Biochemist: The target is the hydrogenase maturation factor HypA from Fibrobacter sp., with this sequence: MHEHHAVQNLVNQAVEKAESKKVVKVCFGLGELVGFDDESIGLYFDQMKSGTLLEGATLEIKHYLPKLQCKDCSLIFEDPDRKFICPSCSSTSLSLKSGKEFFLESIETE

The starting minibinder has 66 residues: QLIEFKVVRAWRFGGVIVYELEAIDDEEDVEVSVIPRSSPDGNNIYFNFIYYENGEWTIKRYRAKQ

Modelled complex:
């Protein structure tokens, strides 16, 4: 149910952003550390778009790998091997710069 | 001194599993994620804790004894 509420929030934002124009495409941005399932997001989107300016719109979900920052040397890096170690100075004292966001990236209107 | 947590979700993040935790006796909306990892030589298990502190998401690593 957590996904349902989050999708509803973004659908509402998309309708508001459309300014009474018909929407043909919606793009959500999804951080990989949010843990939502693409299939579930798509099902909720398809249910919620009916009878709105989003009727008939396609959905794209753009995935974002987390970006980390070393607290010791300030390097910002992606960590594709999930090591959680700064590649420059080997520090394990890190912050997460991005990767826990779910947001409306864009819409396309007619 | 000890805070008990329950796992509320777990999912795969590439080659690792992310565990989302909630404190059992705490009514605050505190989000903590834990990602276990083996050391390269396989002799240790490390837990990477991800939590919000002082306006940022902090990652701290703790070693488990096996």
């Amino acid at each position: 149910m957590h996904e349902h509420h989050a999708v509803q929030n973004l659908v509402n934002q998309a309708v508001e952003k459309a300014e009474s124009k018909k929407v043909v495409k919606v793009c959500f941005g999804l951080g990989e550390l949010v843990g939502f399932d693409d299939e579930s997001i798509g099902l909720y989107f398809d249910q919620m778009k009916s009878g709105t300016l989003l009727e008939g719109a396609t959905l794209e979900i753009k995935h974002y790998l987390p970006k980390l920052q070393c607290k010791d040397c300030s390097l910002i890096f992606e960590d594709p091997d999930r090591k959680f170690i700064c590649p420059s100075c080997s520090s394990t004292s890190l912050s997460l710069k991005s990767g826990k966001e779910f947001f409306l990236e864009s819409i396309e209107t007619e | 001194q000890l805070i008990e947590f329950k796992v509320v979700r777990a999912w795969r993040f590439g080659g690792v599993i992310v565990y989302e935790l909630e404190a059992i006796d705490d009514e605050e909306d505190v989000e903590v994620s834990v990602i276990p990892r083996s050391s390269p030589d396989g002799n240790n298990i490390y837990f990477n804790f991800i939590y919000y502190e002082n306006g940022e998401w902090t990652i701290k690593r703790y070693r488990a004894k096996q």

Where does it sit?

Structural biologist: It covers target loops around L33 and F84, and its fifth strand pairs with the target's L94–L96 strand. All structures here come from models, and the effects on binding are predicted from those interfaces, not measured.

Biochemist: What do the binder mutations G14M and W57M do?

Structural biologist: They greatly underperform the start in silico. Binder W57 lies against target L96 and K100, while G14 grazes target R82. The variant has no reliable pose, so either change could be responsible.

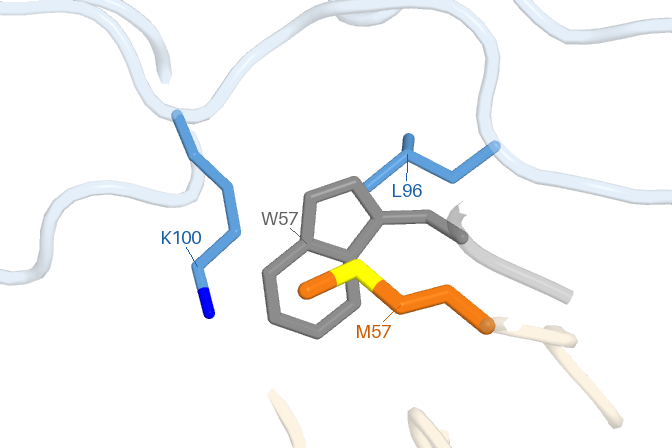
W57M beside target L96 and K100, with old side chains gray, new ones orange and target residues blue in the close-ups. In every panel, a dashed line is a polar contact in that particular model; the text follows the consensus of the predictions, so the two can differ.

Biochemist: And F13W with I59D?

Structural biologist: Predicted binding is much weaker, with no dependable placement. Binder I59 nestles against target F84, L94, S95 and L96, a largely oily patch where aspartate's charge is probably costly.

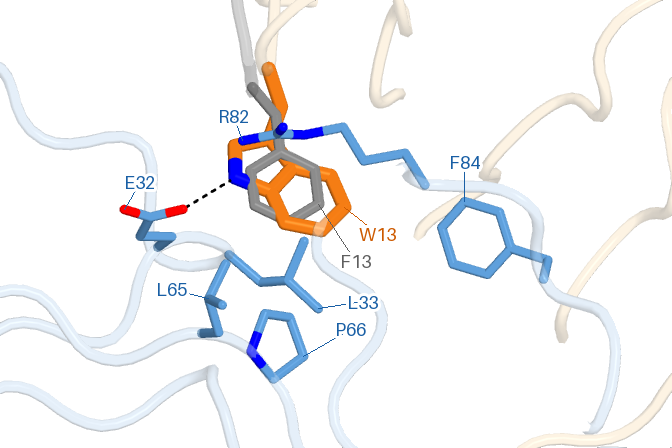
F13W among target E32, L33, P66, R82 and F84.

Biochemist: What about F13S, I35W, N48V and W57D?

Structural biologist: This step underperforms heavily in silico, and its pose is uncertain. It strips the aromatic rings from binder positions 13 and 57 and alters neighbors of target F84, so several contacts may suffer together.

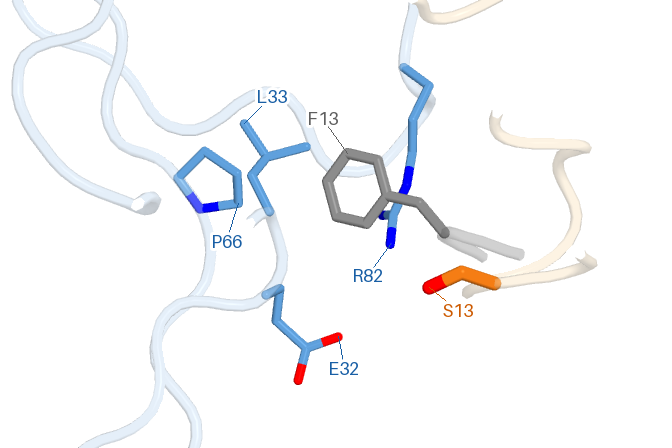
F13S, overlaid on the earlier pose, near target E32, L33, P66 and R82.

Biochemist: How do F13E and S33E fare?

Structural biologist: The variant is predicted to bind far more weakly and cannot be placed reliably. Binder F13 rests on target L33, P66 and R82, and glutamate presumably replaces that broad nonpolar face poorly.

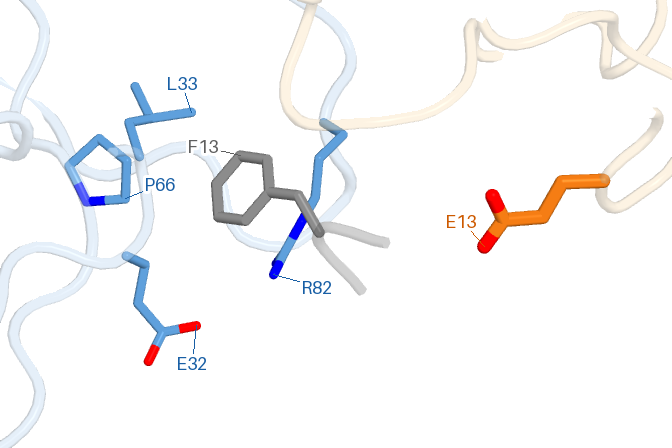
F13E, overlaid on the earlier pose, near target E32, L33, P66 and R82.

Biochemist: And E27G with I59V?

Structural biologist: They outperform the start in silico, giving the best design so far. In the binder's fifth strand, valine loses contact with target L96 but keeps F84, L94 and S95, including the backbone hydrogen bond to L94. Elsewhere, binder E20 gains a salt bridge to target K100, and E22 a hydrogen bond to target H2. Loop position 27 makes no lasting contact, but neither mutation can be credited alone.

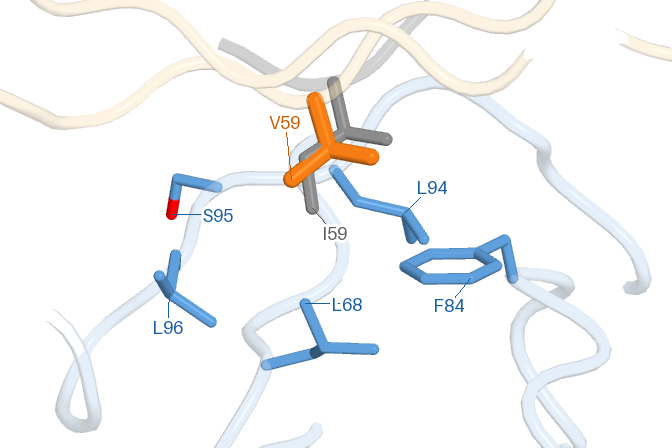
I59V beside target L68, F84, L94, S95 and L96.

Biochemist: From there, what do V16Q, N48Y, I50E and W57T do?

Structural biologist: They greatly underperform in silico, leaving no trustworthy pose. Threonine probably cannot cover target L96 and K100 as tryptophan does, and I50E would bring a charge near target L33, F84 and L96.

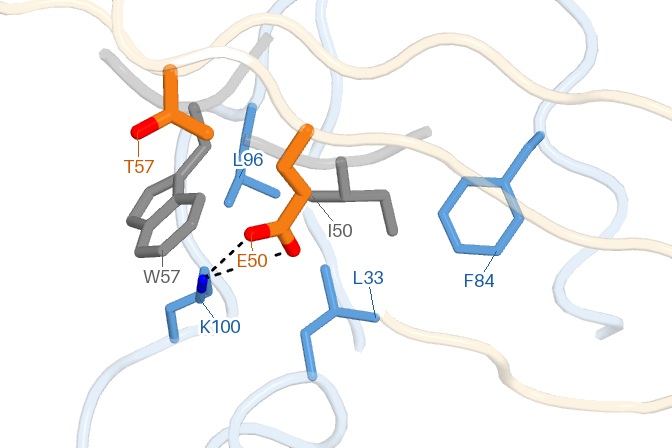
W57T and I50E near target L33, F84, L96 and K100.

Biochemist: What about F13W with W57L?

Structural biologist: Predicted binding is weaker than for the best design so far. Binder W13 adds hydrogen bonds to target E32 and R82 and reaches F84. However, binder L57 holds target L96 without reaching K100, and binder E56 loses its salt bridge to target K71. The losses may outweigh the gains.

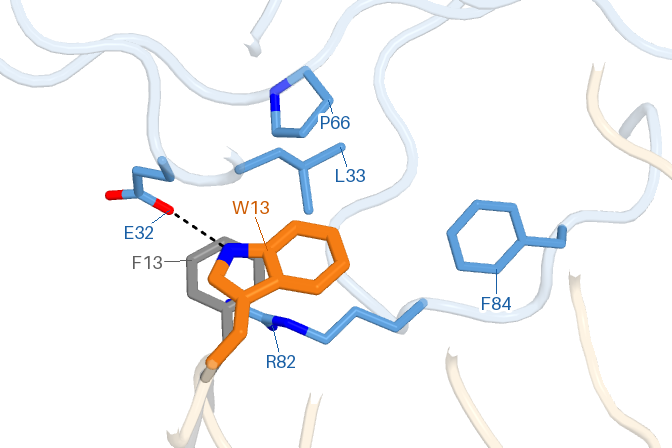
F13W beside target E32, L33, P66, R82 and F84.

Biochemist: And R12I, R37A, E56D and V59I?

Structural biologist: That step underperforms sharply in silico, with an unresolved pose. Isoleucine merely restores the starting residue. Likelier causes are removing binder R37, which hydrogen bonds to the backbone of target D81 and R82, or shortening the acid facing target K71.

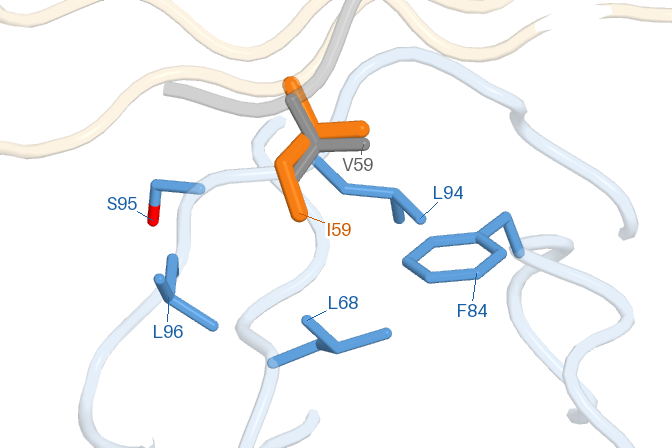
V59I beside target L68, F84, L94, S95 and L96.

Biochemist: How about R9F, E31Y, N48Y and V59H?

Structural biologist: Much weaker binding is predicted, without a credible placement. Binder N48 and V59 both touch target F84, where rings may crowd, and phenylalanine cannot reproduce R9's hydrogen bonds to the target backbone.

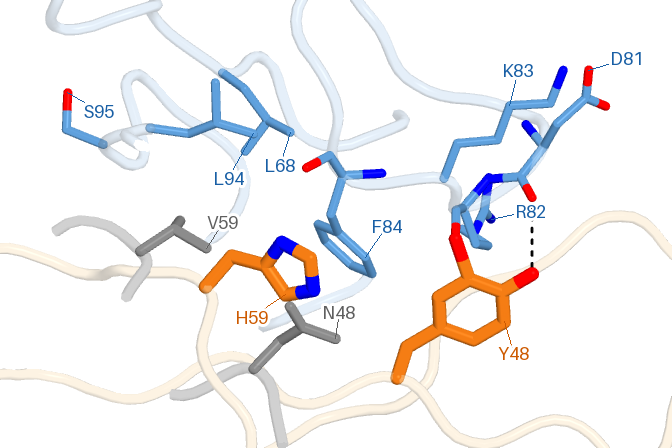
V59H and N48Y near target L68, F84, L94 and S95.

Biochemist: What do S33I and R37K do?

Structural biologist: They underperform in silico. Binder position 33 trades a hydrogen bond to target K100 for packing. Binder K37 still bonds to target D81's backbone, but no longer to R82's, and sits near R82's positive charge. Binder E20 also loses its salt bridge, and new contacts elsewhere apparently fail to compensate.

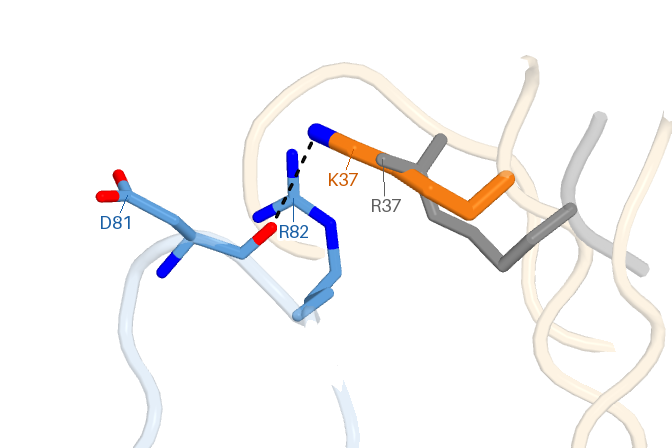
R37K beside target D81 and R82.

Biochemist: And R9H, E22L, N48V and V59W?

Structural biologist: This variant is predicted to bind far more weakly, and its position is unclear. Tryptophan may be too large for valine's place beside target F84 and L94, while E22L removes the side chain that hydrogen bonds to target H2.

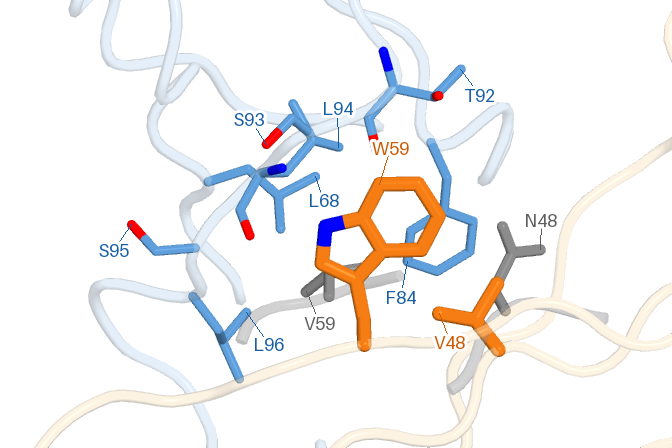
V59W and N48V, overlaid on the earlier pose, near target F84, L94, S95 and L96.

Biochemist: What about F13W, G15D, V16A and S33I?

Structural biologist: Together they outperform the best design so far in silico, and all carry forward. Binder W13 keeps phenylalanine's contacts, reaches target F84, and hydrogen bonds to target E32 and, through its backbone, R82. Binder D15 and A16 only brush R82, while I33 lies along target K100, whose salt bridge passes from binder E20 to E31. F13W and S33I also appear in losing steps, so context seems to matter; perhaps the smaller A16 makes room for tryptophan.

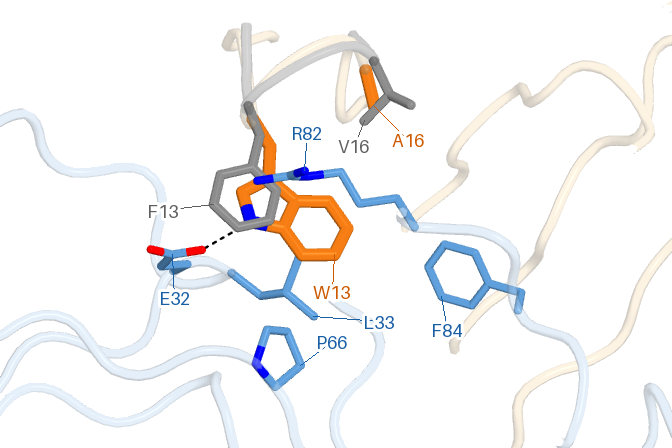
F13W and V16A near target E32, L33, P66, R82 and F84.

Biochemist: And L2I, P36V, R37K and S38E?

Structural biologist: The variant is predicted to bind more tightly and becomes the best design so far. Binder K37 loses arginine's contact with target F84, but this time bonds to the backbone of both D81 and R82, despite the nearby like charge. Binder W11 gains a hydrogen bond to target E32's backbone, and R9 swaps hydrogen bonding for packing against target G35 and F36. The other mutated residues have no regular target contact. Replacing proline might improve the third strand, but the contacts leave the cause open.

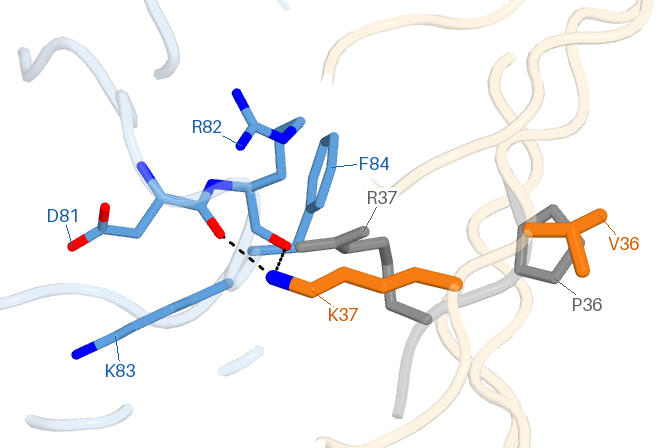
R37K and P36V near target D81, R82, K83 and F84.

Biochemist: How do R9Y, D15R, E22L and I33D fare?

Structural biologist: They underperform by a wide margin in silico. Binder D15 by now forms a salt bridge with target R82, which the charge reversal removes. Binder Y9 bonds to target G35's backbone and D33 pairs with target K100, but both give up packing that may be worth more.

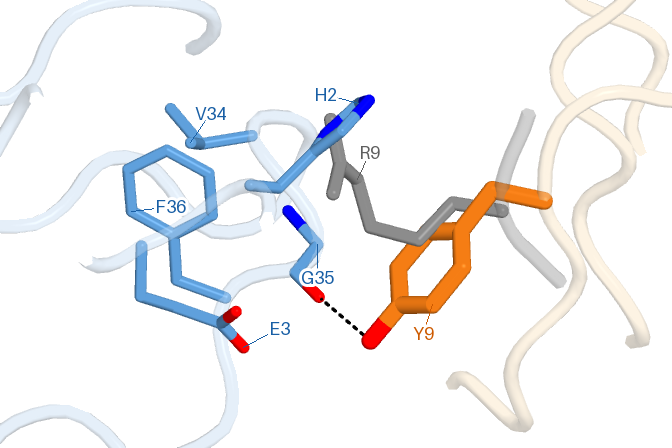
R9Y near target H2, E3, V34, G35 and F36.

Biochemist: And R9Q, A16W, N48L and R61L?

Structural biologist: Predicted binding is much weaker. Binder W16 gains contact with target R82, but D15's salt bridge disappears. Binder Q9 exchanges packing for a hydrogen bond to target V34's backbone, and L61 largely loses arginine's hold on target I85 and T92. Binder L48 still meets target F84, though I35 no longer does. These scattered losses probably add up.

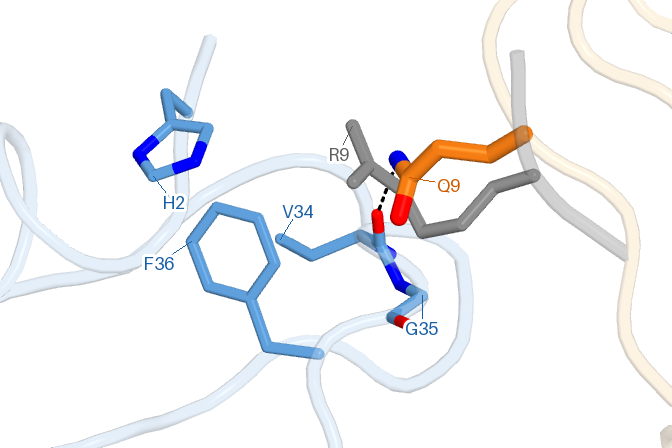
R9Q near target H2, V34, G35 and F36.

Biochemist: What do W13K and K37A do?

Structural biologist: They greatly underperform in silico. Binder K13 touches target E32 and keeps its backbone bond to R82, but loses the ring's packing against L33, P66, R82 and F84. Binder A37 no longer reaches the target backbone. Both plausibly loosen the grip around R82.

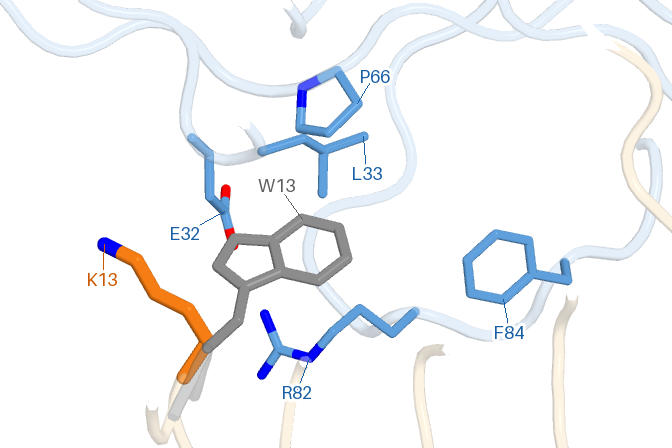
W13K beside target E32, L33, P66, R82 and F84.

Biochemist: And E20G with I33W?

Structural biologist: Predicted binding is about the same, so neither is kept. Binder W33 retains target K100 and adds packing and a hydrogen bond to target L33, while G20 loses only a faint contact. Binder E31's salt bridge to K100 disappears, perhaps cancelling the gain.

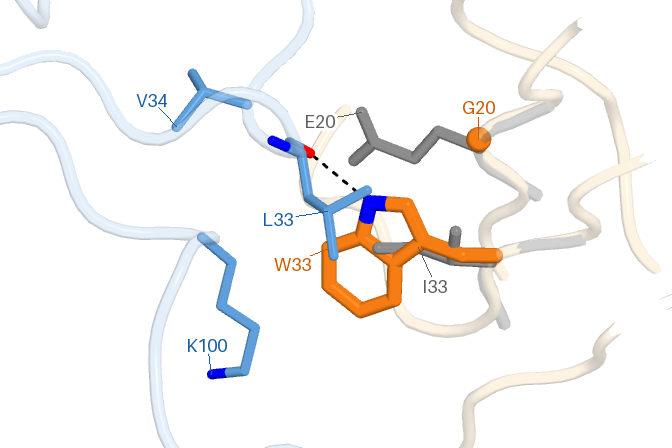
I33W and E20G near target L33, V34 and K100.

Biochemist: Which design comes out best overall?

Structural biologist: The one combining L2I, F13W, G15D, V16A, E27G, S33I, P36V, R37K, S38E and I59V. Its interface is modelled with confidence, and it is predicted to bind far more tightly than the start: QIIEFKVVRAWRWGDAIVYELEAIDDGEDVEVIVIVKESPDGNNIYFNFIYYENGEWTVKRYRAKQ

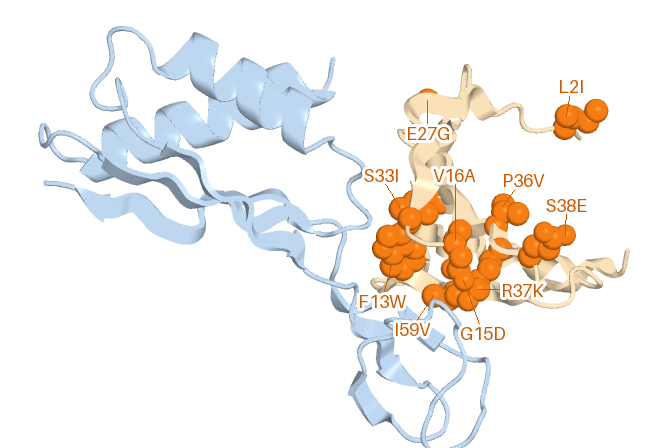
The whole final complex, with the target pale blue, the binder pale orange and side chains that differ from the start as orange spheres.

Biochemist: So what does this target want from a binder?

Structural biologist: The predictions favor a strand paired with target L94–L96, carrying tryptophan at binder position 57 and a compact hydrophobic residue such as valine at 59. They also favor aromatic cover around target L33, supplied by binder W11 and W13, and a long hydrogen bond donor at 37 for the backbone of target D81 and R82. Around these, binder acids D15, E31 and E56 meet target R82, K100 and K71, binder I35 and N48 flank target F84, and arginines at 9 and 61 add packing.

The predictions disfavor small or charged residues at 13, smaller ones at 57, charge or bulk at 59, and alanine at 37. Since every step combines mutations, each of these preferences remains an inference.